# Nanobody mutations against a Sutterellaceae RelE/ParE family toxin

The target is a type II toxin-antitoxin system RelE/ParE family toxin from Sutterellaceae.

Target sequence: MRIRSVRHKGLKKFIQTGDTSGIRSADAEKLVHILIELICVPLPLLKRSRQIHEILEKRKHKLSNRKYAISVSASWRLVFIQDGETGDIIDLDYVQYH

Starting nanobody, numbered sequentially along the chain: QVQLVESGGGLVQAGGSLRLSCAASGFTLRIFPVYWYRQAPGKEREWVAAIYAINDYAEYADSVKGRFTISRDNAKNTVYLQMNSLKPEDTAVYYCYVDFGDDYWGQGTQVTVSA

This is the structural model for those sequences.
């Protein structure tokens, strides 16, 4: 999948430069592996090897879009929207689960 | 600021070799696929090769398979295109390309293969 936009500023900086100051440094290696897989592996295949959950939204900006969460660590997730027309990742975010 | 800078182009006789470099600054290439394209005079830009971050998997256009090799050095933040057995039809401006939200193109490097 193509990464079109990144919501989390610390994650964006990490993706661009490798600077871990805006993310948990303990997650850095896991994030690299997950990001490589998100870019290189079709989502149906990736679901076989990782905990991925669809997030059902009350209102969708676009009905064909689907929102997913993928586990990084016990309390941290990558969250993104897959564009239903292009298959691109939009609004990639790095959030703590509570 | 994101920049891609190609180098290593030049004039070479048919059957010769060149190694192109694509150096990135302002971002790391580590997780992104990197592409080589070329554009000959009066022709559309065409895809040449790709390298993916997963196991450095490489793909090539049929016209260059067995002659060109793409490689990556993450420590130098650089992708290479080794071009062997060059032909006059390989004459073009060679560009590297990365997609991260926007299209990032280098300025291009001229490759000229004389008969």
């Amino acid at each position: 999948m193509r990464i079109r936009s990144v919501r989390h500023k610390g994650l964006k900086k990490f993706i661009q430069t490798g600077d871990t100051s805006g993310i948990r440094s303990a997650d850095a290696e896991k994030l690299v592996h997950i990001l490589i897989e998100l870019i290189c592996v079709p989502l149906p295949l990736l679901k076989r090897s990782r905990q991925i959950h669809e997030i059902l939204e009350k209102r969708k900006h676009k009905l064909s879009n689907r929102k997913y969460a993928i586990s990084v660590s016990a309390s941290w997730r990558l969250v993104f929207i897959q564009d239903g027309e292009t298959g691109d990742i939009i609004d990639l975010d790095y959030v703590q689960y509570h | 600021q994101v920049q891609l800078v190609e180098s290593g182009g030049g004039l070479v006789q048919a059957g010769g070799s060149l190694r192109l470099s694509c150096a990135a600054s302002g971002f790391t290439l580590r997780i992104f696929p990197v592409y080589w394209y070329r554009q000959a005079p009066g022709k559309e830009r065409e895809w040449v090769a790709a390298i993916y971050a997963i196991n450095d998997y490489a793909e090539y256009a049929d016209s260059v398979k067995g002659r060109f090799t793409i490689s990556r050095d993450n420590a130098k933040n650089t992708v290479y295109l080794q071009m062997n057995s060059l032909k006059p039809e390989d004459t073009a401006v060679y560009y590297c390309y990365v997609d991260f939200g926007d299209d990032y193109w280098g300025q291009g490097t001229q490759v000229t293969v004389s008969a």

All structures and outcomes here come from computational prediction, and none has been checked by experiment.

## Trial 1: glutamate in place of Phe27

With the starting nanobody as the template, glutamate in place of Phe27 ranks far lower. In the template this CDR1 ring rests against the target's Gln16, whereas the variant cannot be placed reliably on the toxin. A charged side chain may be a poor substitute for a nonpolar one here, either at the interface or in supporting the loop.

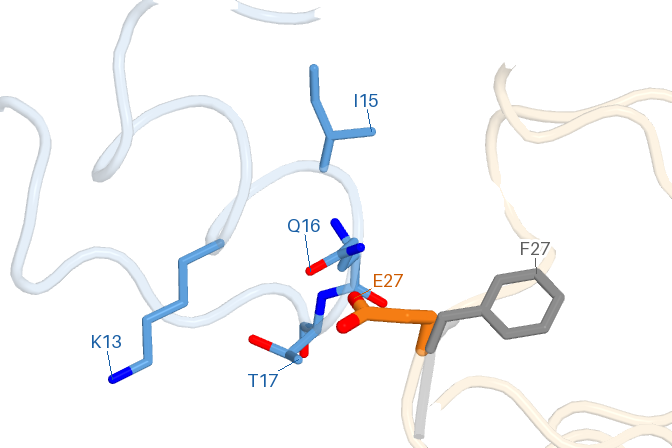
Glutamate (orange) in place of Phe27 (gray), laid onto the template's pose near target residues Lys13, Ile15, Gln16 and Thr17 (blue). In every panel, a dashed line is a polar contact in that particular model; the description keeps to bonds found in a majority of the models.

## Trial 2: tyrosine in place of Thr28

Tyrosine in place of Thr28 scores about level with the template and is not kept. Both residues form a backbone hydrogen bond with the target's Gln16, while side-chain contact shifts from Gln16 and Thr17 to Thr17 and Gly18. The binder's Phe27 trades its packing against Gln16 for a backbone bond, and its Ile31 loses the target's Ile36 and Ile39. Gains and losses may simply cancel.

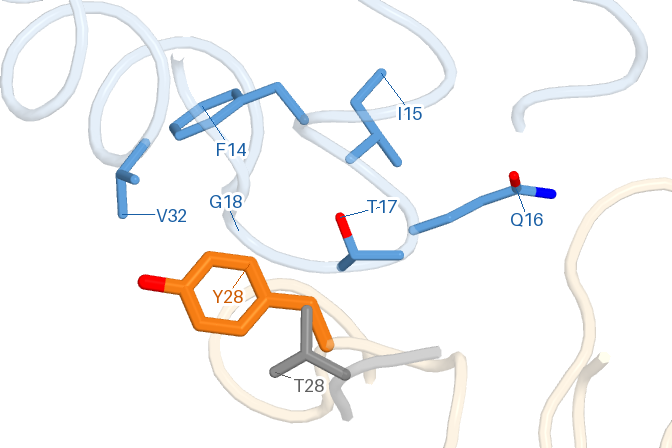
Tyrosine in place of Thr28, with the target's Gln16, Thr17 and Gly18.

## Trial 3: aspartate in place of Phe32, arginine in place of Asp99, asparagine in place of Gly101

Together, these three mutations are predicted to impair binding severely, and no dependable complex emerges. In the template, Phe32 covers the target's Ile15 and Ile39, Asp99 forms a salt bridge with its Arg2, and Gly101 hydrogen-bonds to the backbone of its Ile3. Putting a charge beside isoleucines and facing arginine with arginine are both plausible liabilities, but the trial cannot separate them.

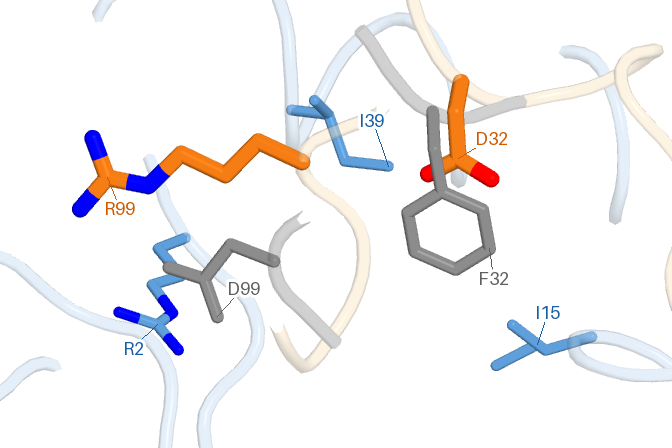
Aspartate in place of Phe32 and arginine in place of Asp99, with the target's Arg2, Ile15 and Ile39.

## Trial 4: tyrosine in place of Phe27, phenylalanine in place of Ile31, glutamate in place of Tyr52

This combination comes out far behind in the prediction, with its position on the toxin uncertain. The template's Ile31 nestles among the target's helical residues Ile15, Leu35, Ile36 and Ile39, while Phe27 meets Gln16 and CDR2's Tyr52 only grazes Cys40. A ring could crowd the isoleucine's niche, though either other mutation may contribute.

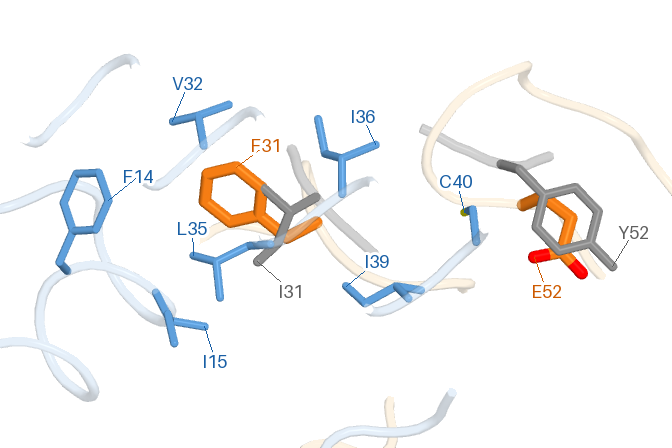
Phenylalanine in place of Ile31 and glutamate in place of Tyr52, with the target's Ile15, Leu35, Ile36, Ile39 and Cys40.

## Trial 5: valine in place of Pro33, alanine in place of Tyr52, tryptophan in place of Phe100

The variant carrying these mutations is far inferior by the score and has no trustworthy binding geometry. In the template, Pro33 touches the target's Ile39, Tyr52 skims its Cys40, and Phe100 of CDR3 lies among its Ile3, Val6, Ile15 and Gln16. Tryptophan may be too bulky, or losing proline may loosen CDR1, but no single cause can be assigned.

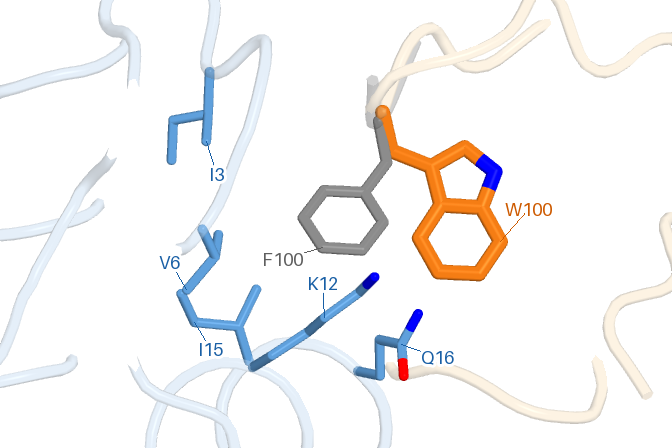
Tryptophan in place of Phe100, laid onto the template's pose beside the target's Ile3, Val6, Lys12, Ile15 and Gln16.

## Trial 6: phenylalanine in place of Ile31

On its own, phenylalanine in place of Ile31 scores below the template. The fit against the target's Ile15, Leu35, Ile36 and Ile39 gives way to an uncertain pose. Both side chains are hydrophobic, so shape or size is the likely problem. The drop is smaller than in trial 4, suggesting that the other mutations there added to the cost.

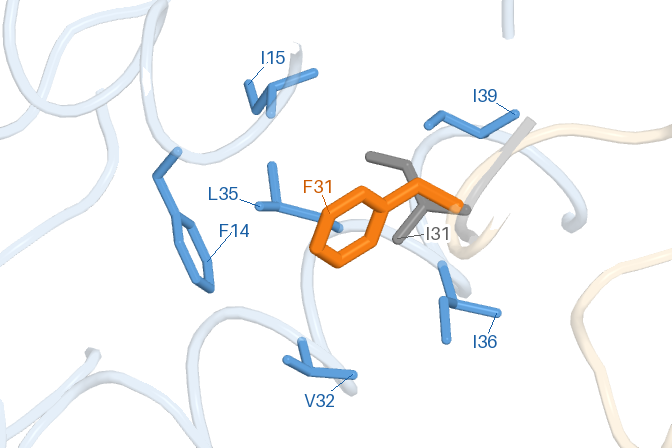
Phenylalanine in place of Ile31, with the target's Ile15, Val32, Leu35, Ile36 and Ile39.

## Trial 7: methionine in place of Phe27

Methionine in place of Phe27 comes out ahead in the prediction, and this variant becomes the template. Methionine rests against the target's Gln16 just as the ring did, and the binder's Thr28 gives up its packing on that residue. The contacts do not explain the gain. A flexible side chain that stays nonpolar, unlike glutamate, may suit the loop.

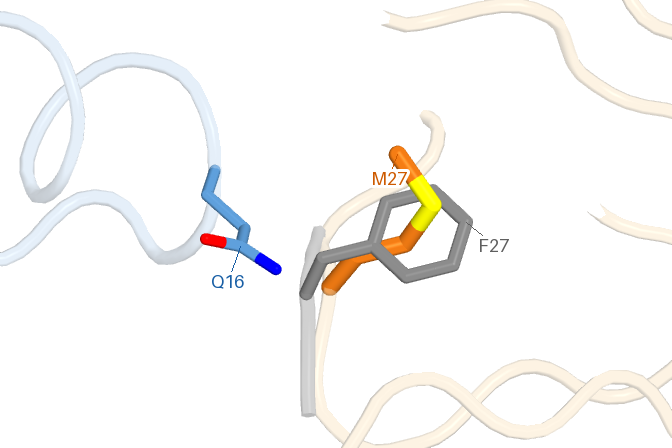
Methionine in place of Phe27, beside the target's Gln16.

## Trial 8: tyrosine in place of Phe100

The Met27 template ranks higher than its variant with tyrosine in place of Phe100. The ring stays among the target's Ile3, Val6, Ile15 and Gln16 but loses contact with Lys12. In this setting the added hydroxyl finds no hydrogen-bond partner on the target, which could make it costly in a largely nonpolar site.

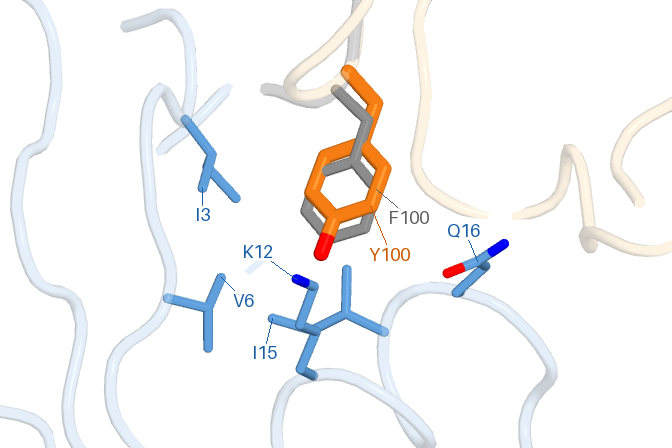
Tyrosine in place of Phe100, with the target's Ile3, Val6, Lys12, Ile15 and Gln16.

## Trial 9: asparagine in place of Ala53

Asparagine in place of Ala53 is predicted to impair binding greatly. The template's alanine, in CDR2, sets its methyl group against the target's Ile36, and the variant has no convincing docked position. There may be too little room for a larger side chain, and an isoleucine offers an amide nothing to bond with.

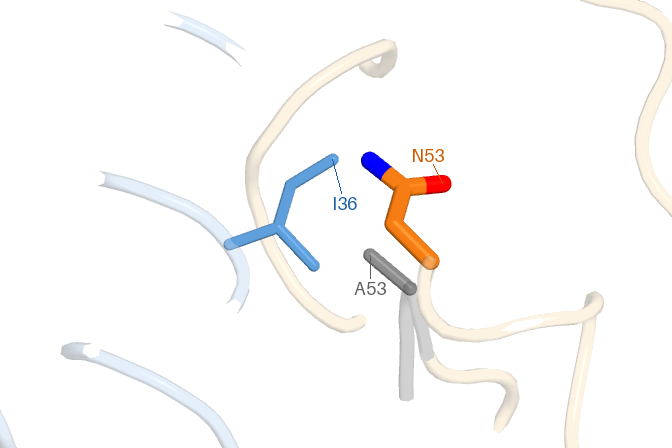
Asparagine in place of Ala53, beside the target's Ile36.

## Trial 10: leucine in place of Phe32

Leucine in place of Phe32 is far superior by the score and joins Met27 in the template. Leucine keeps the contact with the target's Ile15 but no longer reaches Ile39. Elsewhere in the binder, Ile31 gains the target's Val32 while leaving Ile36 and Ile39, Met27 leaves Gln16, and Tyr104 forms a hydrogen bond to Gln16. The smaller hydrophobe may let the loops settle more comfortably, although the contacts alone hardly account for so large a gain.

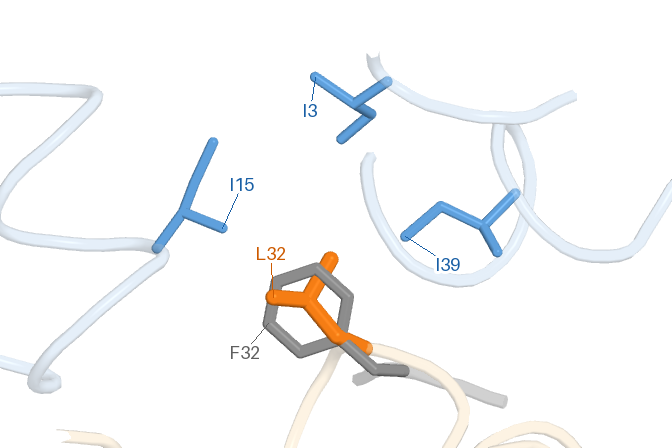
Leucine in place of Phe32, with the target's Ile3, Ile15 and Ile39.

## Trial 11: leucine in place of Gly101

With leucine in place of Gly101, the design ranks lower than the template. The new CDR3 side chain reaches the target's Arg4, Ser5 and Lys12, but the backbone hydrogen bond to its Ile3 disappears. The extra packing apparently does not make up for that link to the toxin's N-terminal segment.

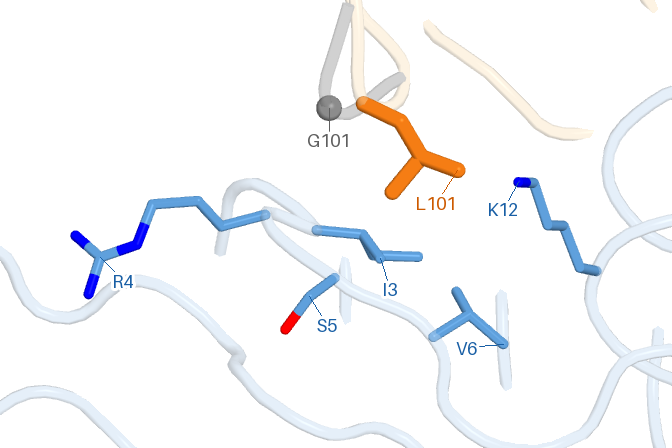
Leucine in place of Gly101, with the target's Ile3, Arg4, Ser5 and Lys12.

## Trial 12: threonine in place of Ile31

Threonine in place of Ile31 falls far behind in the prediction, leaving the complex poorly defined. In the current template, the isoleucine lies against the target's Val32 and Leu35. Threonine is similarly branched but shorter and polar, so it probably covers this greasy surface badly.

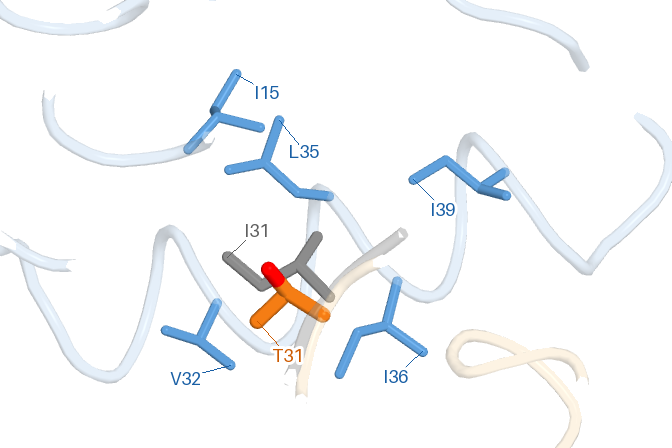
Threonine in place of Ile31, laid onto the template's pose near the target's Val32, Leu35 and Ile36.

## Trial 13: lysine in place of Ile31

Lysine in place of Ile31 scores far below the template. No reliable arrangement replaces the isoleucine's contacts with the target's Val32 and Leu35, where a charged amine would likely be hard to bury. Taken with phenylalanine and threonine, this suggests a site that needs a nonpolar side chain of moderate size.

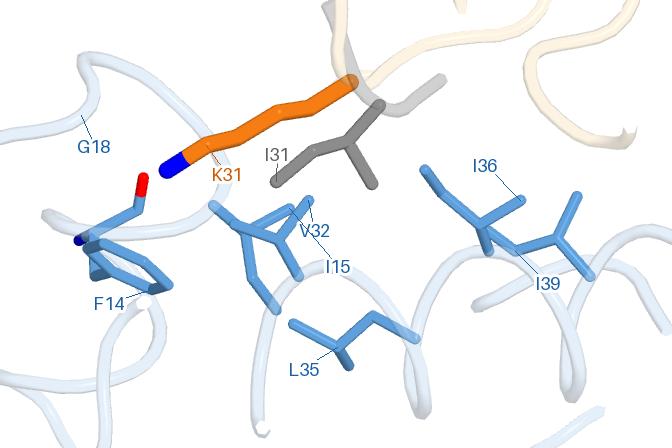
Lysine in place of Ile31, laid onto the template's pose near the target's Ile15, Val32, Leu35 and Ile36.

## Trial 14: leucine in place of Ala53

By the score, leucine in place of Ala53 is much inferior to the template. It still touches the target's Ile36, while the binder's Ile31 gains Ile15 and its Arg30 loses Val32. Those modest shifts do not explain the size of the drop. Since polar asparagine and nonpolar leucine both fare badly, bulk is the likeliest shared cause.

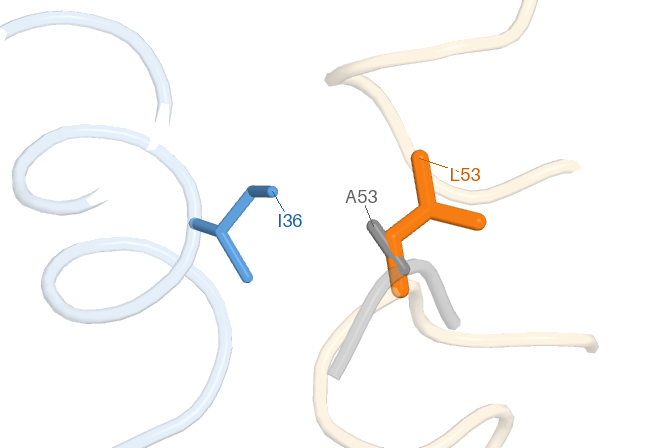
Leucine in place of Ala53, beside the target's Ile36.

## Trial 15: phenylalanine in place of Tyr52, serine in place of Ala53, threonine in place of Gly101

These three mutations leave the ranking essentially unchanged, so the template stays. Phe52 keeps the contact with the target's Cys40, and Ser53 keeps that with Ile36. Thr101 reaches the target's Arg4, Ser5 and Lys12 while preserving the backbone bond to Ile3. Serine's apparent tolerance fits a size limit at position 53, though individual effects could be offsetting one another.

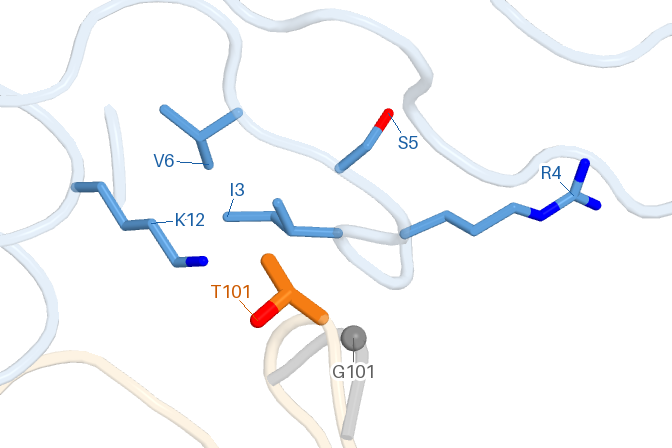
Threonine in place of Gly101, with the target's Ile3, Arg4, Ser5 and Lys12.

## Trial 16: arginine in place of Phe100

Arginine in place of Phe100 is predicted to impair binding sharply, and the nanobody's placement becomes unreliable. The template's ring fills the space between the target's Ile3, Val6, Lys12, Ile15 and Gln16. Arginine would bring a positive charge among hydrophobic residues and next to a lysine, probably an unfavorable match on both counts.

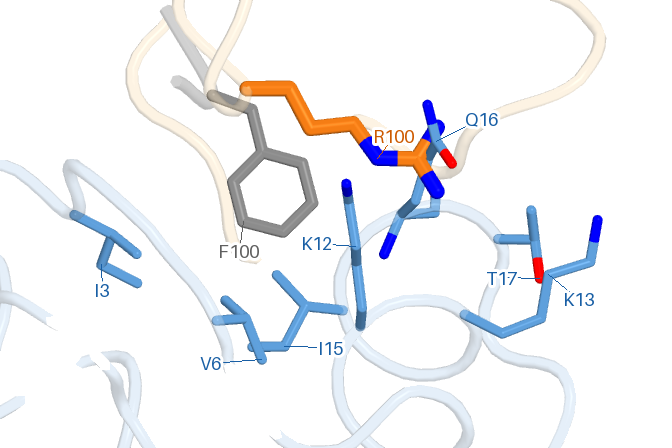
Arginine in place of Phe100, laid onto the template's pose beside the target's Ile3, Val6, Lys12, Ile15 and Gln16.

## Trial 17: tyrosine in place of Asp99, tyrosine in place of Phe100, leucine in place of Gly101

This set of CDR3 mutations scores above the template, and all three are kept. Tyr99 gives up the salt bridge to the target's Arg2 and lies against both Arg2 and Arg4. Tyr100 retains the target's Ile3, Val6, Ile15 and Gln16 and hydrogen-bonds to the backbone of Lys12. Leu101 touches Ser5 and Lys12 with the backbone bond to Ile3 intact.

Elsewhere, the binder's Gly26 bonds to the target's Gln16 as Tyr104 lets go, Ile31 regains Ile36, and Leu32 loses Ile15. Tyr100 and Leu101 each ranked lower alone, and each now makes a hydrogen bond it lacked then. The loop may fit differently as a unit, but Tyr99 is never tried alone, so the credit stays with the combination.

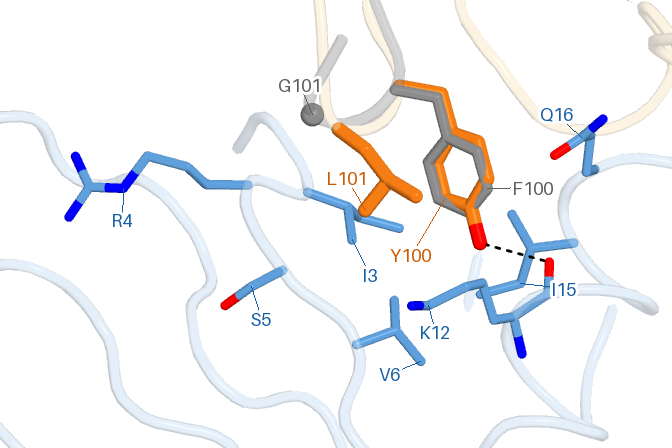
Tyrosine in place of Phe100 and leucine in place of Gly101, with the target's Ile3, Ser5, Val6, Lys12, Ile15 and Gln16.

## The resulting design

The best design overall carries Met27, Leu32, Tyr99, Tyr100 and Leu101. It ranks far higher than the starting nanobody, and its interface is predicted with confidence.

Final sequence: QVQLVESGGGLVQAGGSLRLSCAASGMTLRILPVYWYRQAPGKEREWVAAIYAINDYAEYADSVKGRFTISRDNAKNTVYLQMNSLKPEDTAVYYCYVYYLDDYWGQGTQVTVSA

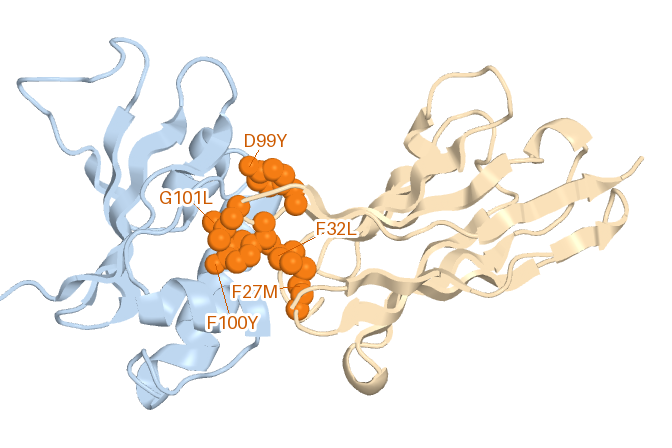
The whole final complex, with the target pale blue, the binder pale orange and the side chains that differ from the start as orange spheres.

## What this target wants from a binder

The predictions favor closely fitted nonpolar side chains against the target's helical surface from Val32 to Cys40. Binder position 31 does best as isoleucine, and position 53 needs to stay small, as alanine or perhaps serine. The binder's Pro33, Tyr52 and Ile54 extend this contact, while Arg30 pairs with the target's Glu29, although none of these is tested singly. Methionine at binder position 27 and leucine at 32 are preferred to phenylalanine. Neither touches the target in the final model, so they may act by shaping CDR1, whose backbone bonds to the target's Gln16 at Gly26 and Thr28.

In CDR3, the predictions favor a phenylalanine-sized ring at position 100 among the target's Ile3, Val6 and Ile15, together with a backbone hydrogen bond from position 101 to Ile3. Tyr100 and Leu101 are favored only in combination with Tyr99, which lies against the target's arginines. The changes to avoid are a negative charge at binder position 27, a polar, charged or aromatic residue at 31, bulk at 53, and a positive charge at 100.